# Designing a minibinder against a polymerase beta nucleotidyltransferase domain

The target was a bacterial polymerase beta nucleotidyltransferase domain-containing protein.

Target sequence: MVHVEASGGLMSQLTAEQLEAARQYHRERDAKRRAEREAYRQEWLDQARTAIRQLAPGFPALRRAWLFGSIVQPGRFRRDSDIDIAVECPDLEQESAFWQAMERELRRNVDVRPYVGAIVQAVAWYGEIVYEREDAHSSQQRRKIKP

Starting binder sequence: MREFSRRFNPRSLRPLAEGYREARRGRRSSAEEYRRLLEALPEEDRAALLELAARMLARGELPPARGFDEMSDEQVDNLMRAAEILYERSAAEQ

All structures and changes in binding described here were computed predictions, not measurements.

## Mutant 1: R24K + M56S

R24K + M56S ranked worse than the starting design, which remained the baseline. In binder helix 2, R24 had formed salt bridges with target E103 and D111; lysine kept the E103 bridge and the backbone hydrogen bonds but lost D111. In helix 4, the small serine gave up most of methionine's packing against target E93. Either loss could have contributed.

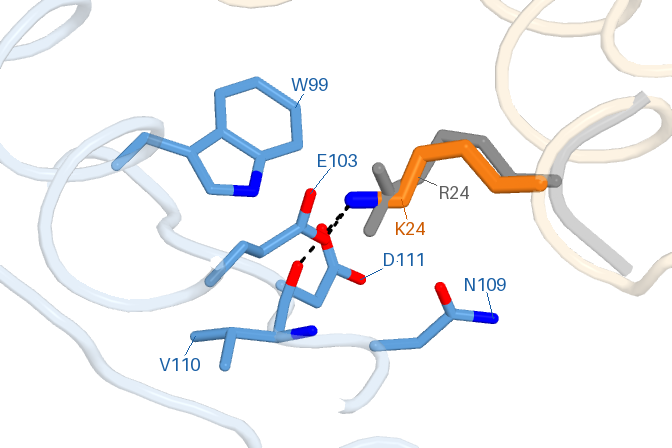
R24K near target W99, E103 and D111, with the old side chain gray, the new one orange and target residues blue. Only one of the repeated predictions is pictured each time, with dashes for its possible hydrogen bonds; the description keeps to bonds found in a majority of the models.

## Mutant 2: R81M + A92V

R81M + A92V was predicted to be severely damaging and was discarded. In binder helix 5, R81 had lain against target W99 and Q100 and paired with E103, while A92 touched target V116. The mutant could not be placed reliably on the target. Removing the positive charge or crowding V116 with a branched side chain might have been responsible.

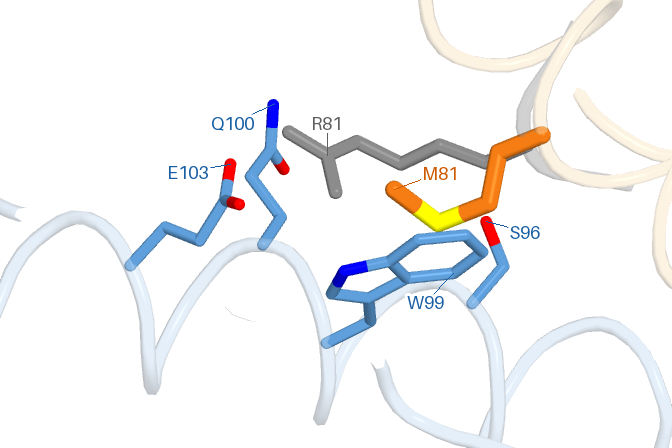
R81M, overlaid on the baseline pose, near target W99, Q100 and E103.

## Mutant 3: R81L + R89W

R81L + R89W ranked far worse, leaving the baseline unchanged. Binder R89, also in helix 5, had hydrogen-bonded to the target backbone at C89 and P90, paired with E95 and rested against P114. Both substitutions replaced a salt-bridging arginine with a hydrophobic residue, a plausible cost, but no dependable complex emerged to show the new contacts.

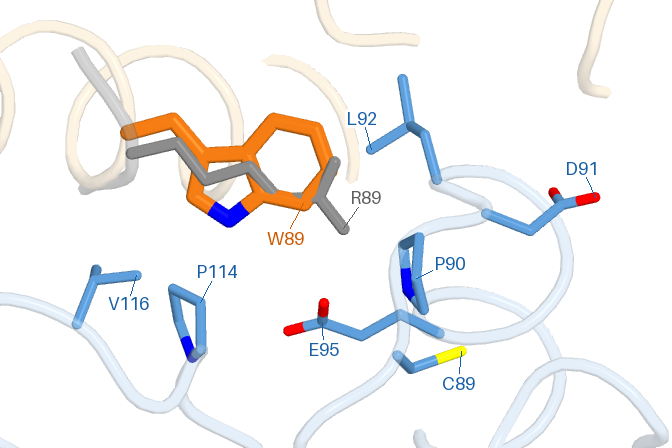
R89W, overlaid on the baseline pose, near target C89, P90, E95 and P114.

## Mutant 4: E84A + R89Y

E84A + R89Y was predicted to strengthen binding and became the baseline. In helix 5, alanine preserved the contact with target W99 while removing a charge from beside its ring. Tyrosine gave up arginine's bonds to target E95 and P90 but kept those contacts made with C89 and P114, and also reached V116.

Elsewhere, binder M1 settled against target P90, D91 and L92, while some polar contacts disappeared, including the bridge from binder R24 to target D111. Improved nonpolar packing may have outweighed these losses, although neither substitution was tested alone.

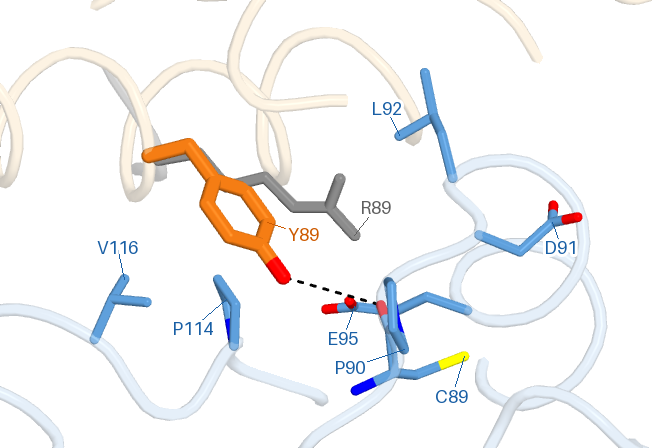
R89Y beside target C89, E95, P114 and V116.

## Mutant 5: R81K

R81K ranked better and was carried forward. In the baseline, binder R81 had hydrogen-bonded to target S96 and no longer paired with E103. Lysine restored that salt bridge while still lying against target W99 and Q100, suggesting that its hydrocarbon stem and compact charged tip suited the site. Binder R21 also gained packing against target R113, and binder R55 packed and paired with target E93.

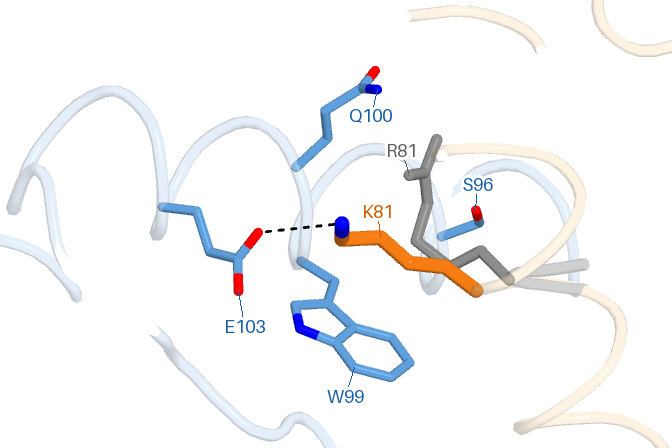
R81K among target S96, W99, Q100 and E103.

## Mutant 6: E88K

E88K was predicted to weaken binding and was not kept. The helix 5 glutamate had formed a salt bridge with target R113. Lysine still touched target P114 but brought a positive charge close to R113, so the penalty probably came from turning attraction into repulsion.

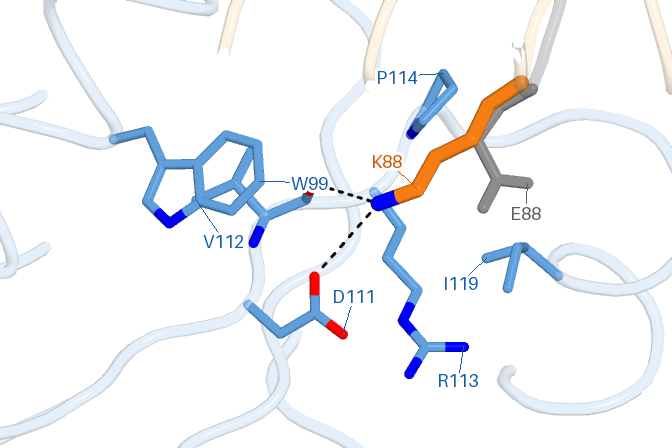
E88K beside target R113 and P114.

## Mutant 7: R21L + A84Q

By the model, R21L + A84Q was far less likely to bind, and the baseline stood. In binder helix 2, R21 had paired with target D111 and leaned against R113 despite their like charges. Binder A84 had touched target W99. Leucine could not make the salt bridge, and glutamine may have crowded the tryptophan, but without a credible model of the complex the cause stayed uncertain.

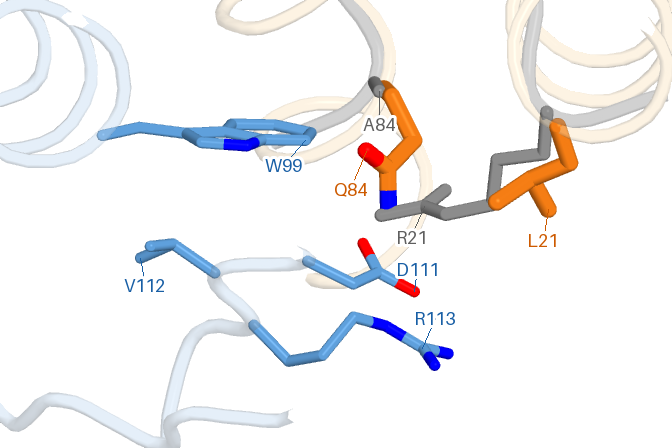
R21L + A84Q, overlaid on the baseline pose, near target W99, D111 and R113.

## Mutant 8: R24D + R55H + K81L

R24D + R55H + K81L ranked far worse and was dropped. Binder R24 and K81 had both paired with target E103, and R55 in binder helix 4 with target E93. The mutant had no well-defined placement. It plausibly suffered from losing positive charge opposite an acidic surface, with aspartate adding repulsion near E103.

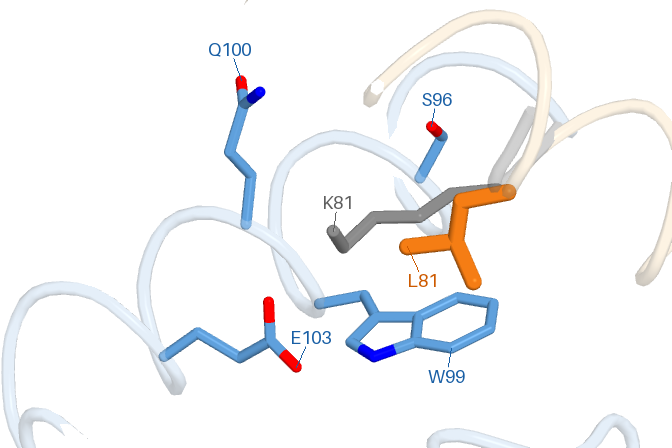
K81L, overlaid on the baseline pose, near target W99, Q100 and E103.

## Mutant 9: R21Y + R27Y + A82T

R21Y + R27Y + A82T was predicted to be tolerated, without displacing the baseline. Binder Y21 exchanged the bridge to target D111 for packing against W99, which also removed a like charge near R113. Binder loop residue R27 had only grazed the target, and tyrosine found no lasting partner there. In helix 5, T82 kept alanine's contact with target L92 and added a hydrogen bond to S96. Gains and losses apparently balanced.

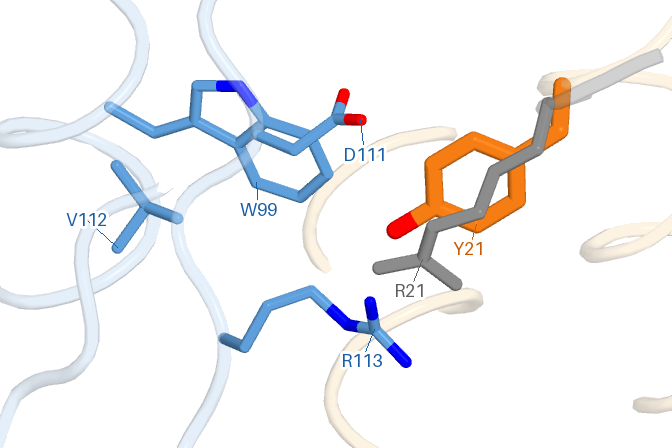
R21Y near target W99, D111 and R113.

## Mutant 10: M1F + R55Y

M1F + R55Y was predicted to be damaging and was set aside. At the binder's N-terminus, phenylalanine retained methionine's contacts with target P90 and L92 but lost D91. Tyrosine at position 55 lost both the packing and the salt bridge with target E93. Neither ring found a new partner, though the contacts did not establish which substitution mattered.

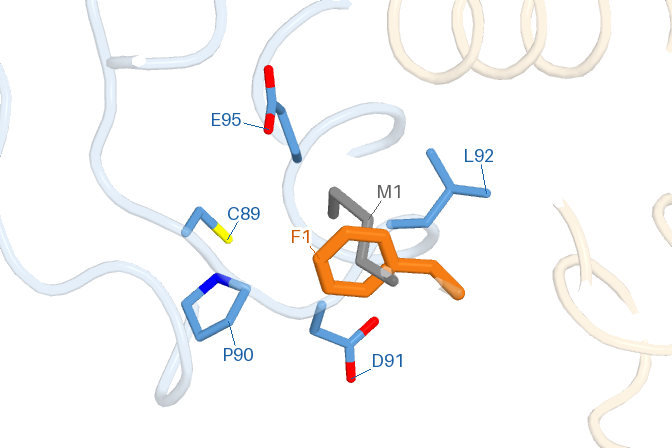
M1F beside target P90, D91 and L92.

## Mutant 11: R24K

R24K alone ranked about level with the baseline, so arginine stayed. Lysine preserved the salt bridge to target E103 and the hydrogen bond to the V110 backbone, and added contacts with N109. Unlike in mutant 1, it had no D111 bridge to lose, which may explain the tolerance. Binder R55 also parted from target E93 at no evident cost, so that loss alone probably did not explain mutant 10.

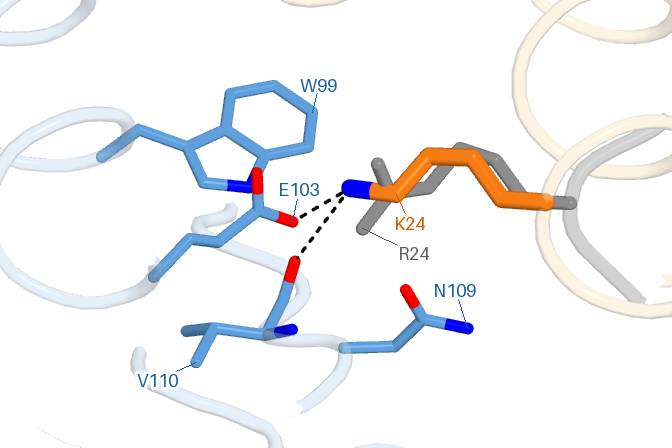
R24K near target E103, N109 and V110.

## Mutant 12: M1Y + N78Q + A82M

Predicted binding was essentially unchanged by M1Y + N78Q + A82M, which was not adopted. Binder Y1 touched only target P90, giving up D91 and L92. In helix 5, Q78 kept asparagine's side-chain hydrogen bond to target S96 and its packing against Q100, while the longer binder M82 reached target E93 as well as L92. That added reach may have offset the N-terminal losses.

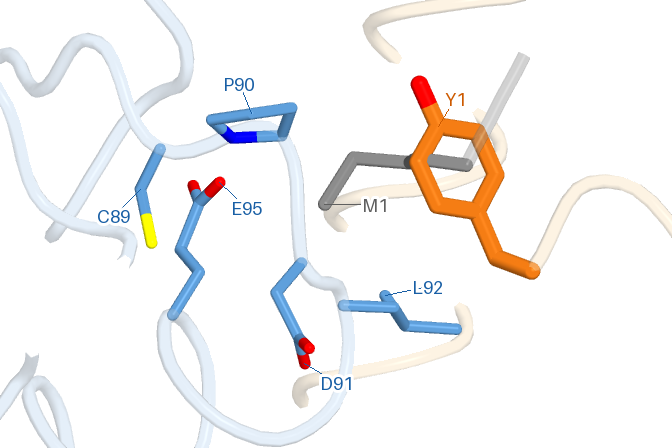
M1Y beside target P90, D91 and L92.

## Mutant 13: M56S + N78H + E88Y

M56S + N78H + E88Y was predicted to be advantageous and became the baseline. Binder H78 still engaged target S96 and Q100, and now packed against S96 and A97 and hydrogen-bonded to the A97 backbone. Binder Y88 replaced the salt bridge to target R113 with packing and retained P114. Position 56 made only glancing contact before and after, while neighboring binder L57 came against target E93.

The new rings plausibly improved the fit, but their effects were not separated. Together with mutant 6, the result suggested that position 88 could do without a negative charge but disfavored a positive one.

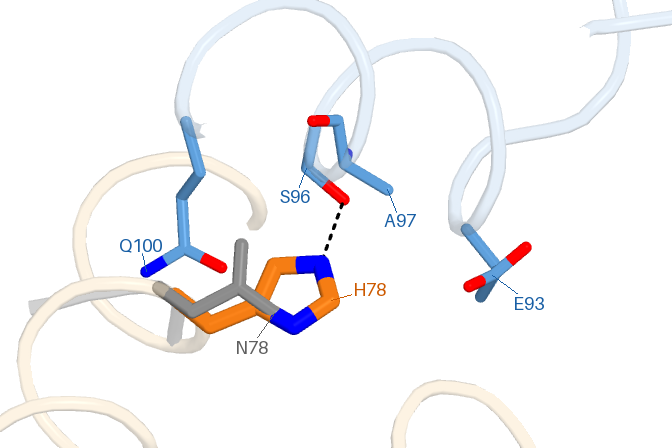
N78H beside target S96, A97 and Q100.

## Mutant 14: G60R + A65V

G60R + A65V ranked about the same, and the baseline was retained. Neither of these binder loop positions had made a persistent target contact. Afterward, arginine merely brushed target E93 and valine still had no partner, consistent with both lying outside the main interface.

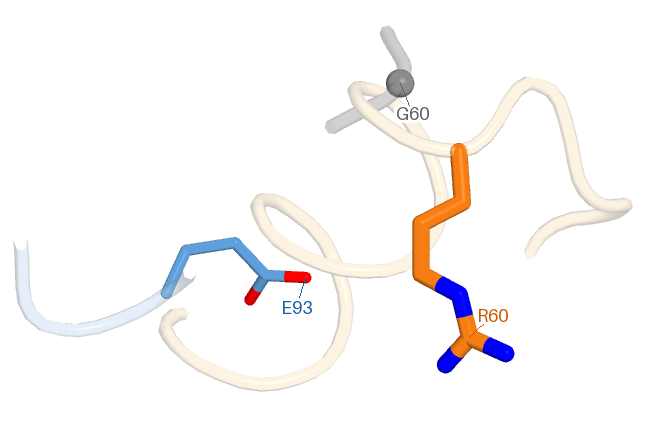
G60R near target E93, with the old binder overlaid on the new pose.

## Mutant 15: S56P + H78F + I85F

S56P + H78F + I85F was predicted to weaken binding greatly and was rejected. Binder I85 had nestled among target L92, E95, S96 and W99, where phenylalanine may have been too bulky. Binder F78 could not reproduce histidine's side-chain hydrogen bonds, and proline could have distorted helix 4. With no trustworthy bound structure, these explanations could not be distinguished.

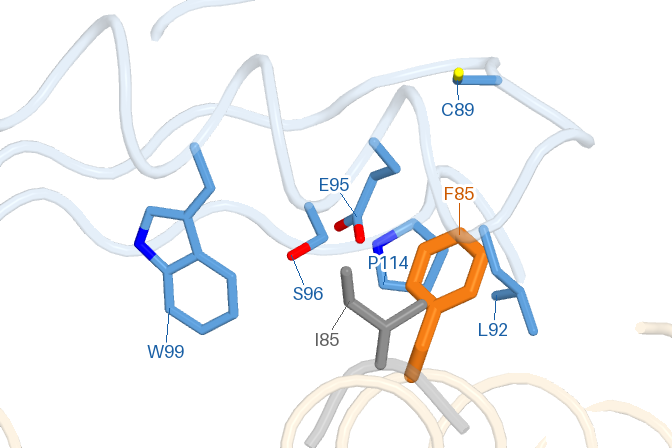
I85F among target L92, E95, S96 and W99.

## The final design and what the target favors

The best design was mutant 13, carrying M56S + N78H + R81K + E84A + E88Y + R89Y relative to the start. It ranked far better than the starting design, and its interface was predicted with confidence.

Final binder sequence: MREFSRRFNPRSLRPLAEGYREARRGRRSSAEEYRRLLEALPEEDRAALLELAARSLARGELPPARGFDEMSDEQVDHLMKAAAILYYYSAAEQ

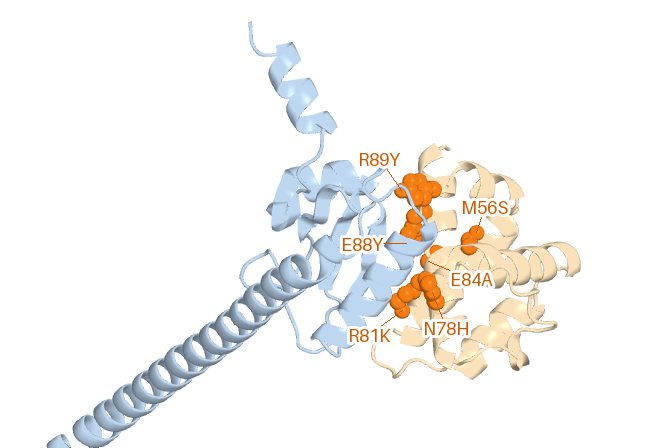
The final complex, with the target pale blue, the binder pale orange and side chains that differ from the start as orange spheres.

The predictions favored an interface carried mainly by binder helix 5. Its nonpolar A82, I85 and L86 covered target L92 with help from binder L52, while binder Y20, A84 and I85 met target W99. The best combination also had a hydrogen-bonding histidine at binder position 78, facing target S96 and A97, and tyrosines at 88 and 89, over target R113, P114 and V116. These rings were introduced only alongside other substitutions.

Opposite target E103, the predictions favored positive side chains: arginine or lysine at binder position 24, and lysine at 81, the only improvement shown in isolation. They argued directly against lysine at position 88, beside target R113. Less certainly, because the evidence came from combined substitutions, they disfavored hydrophobic residues at 81, an acid at 24, phenylalanine at 78 or 85, and proline at 56.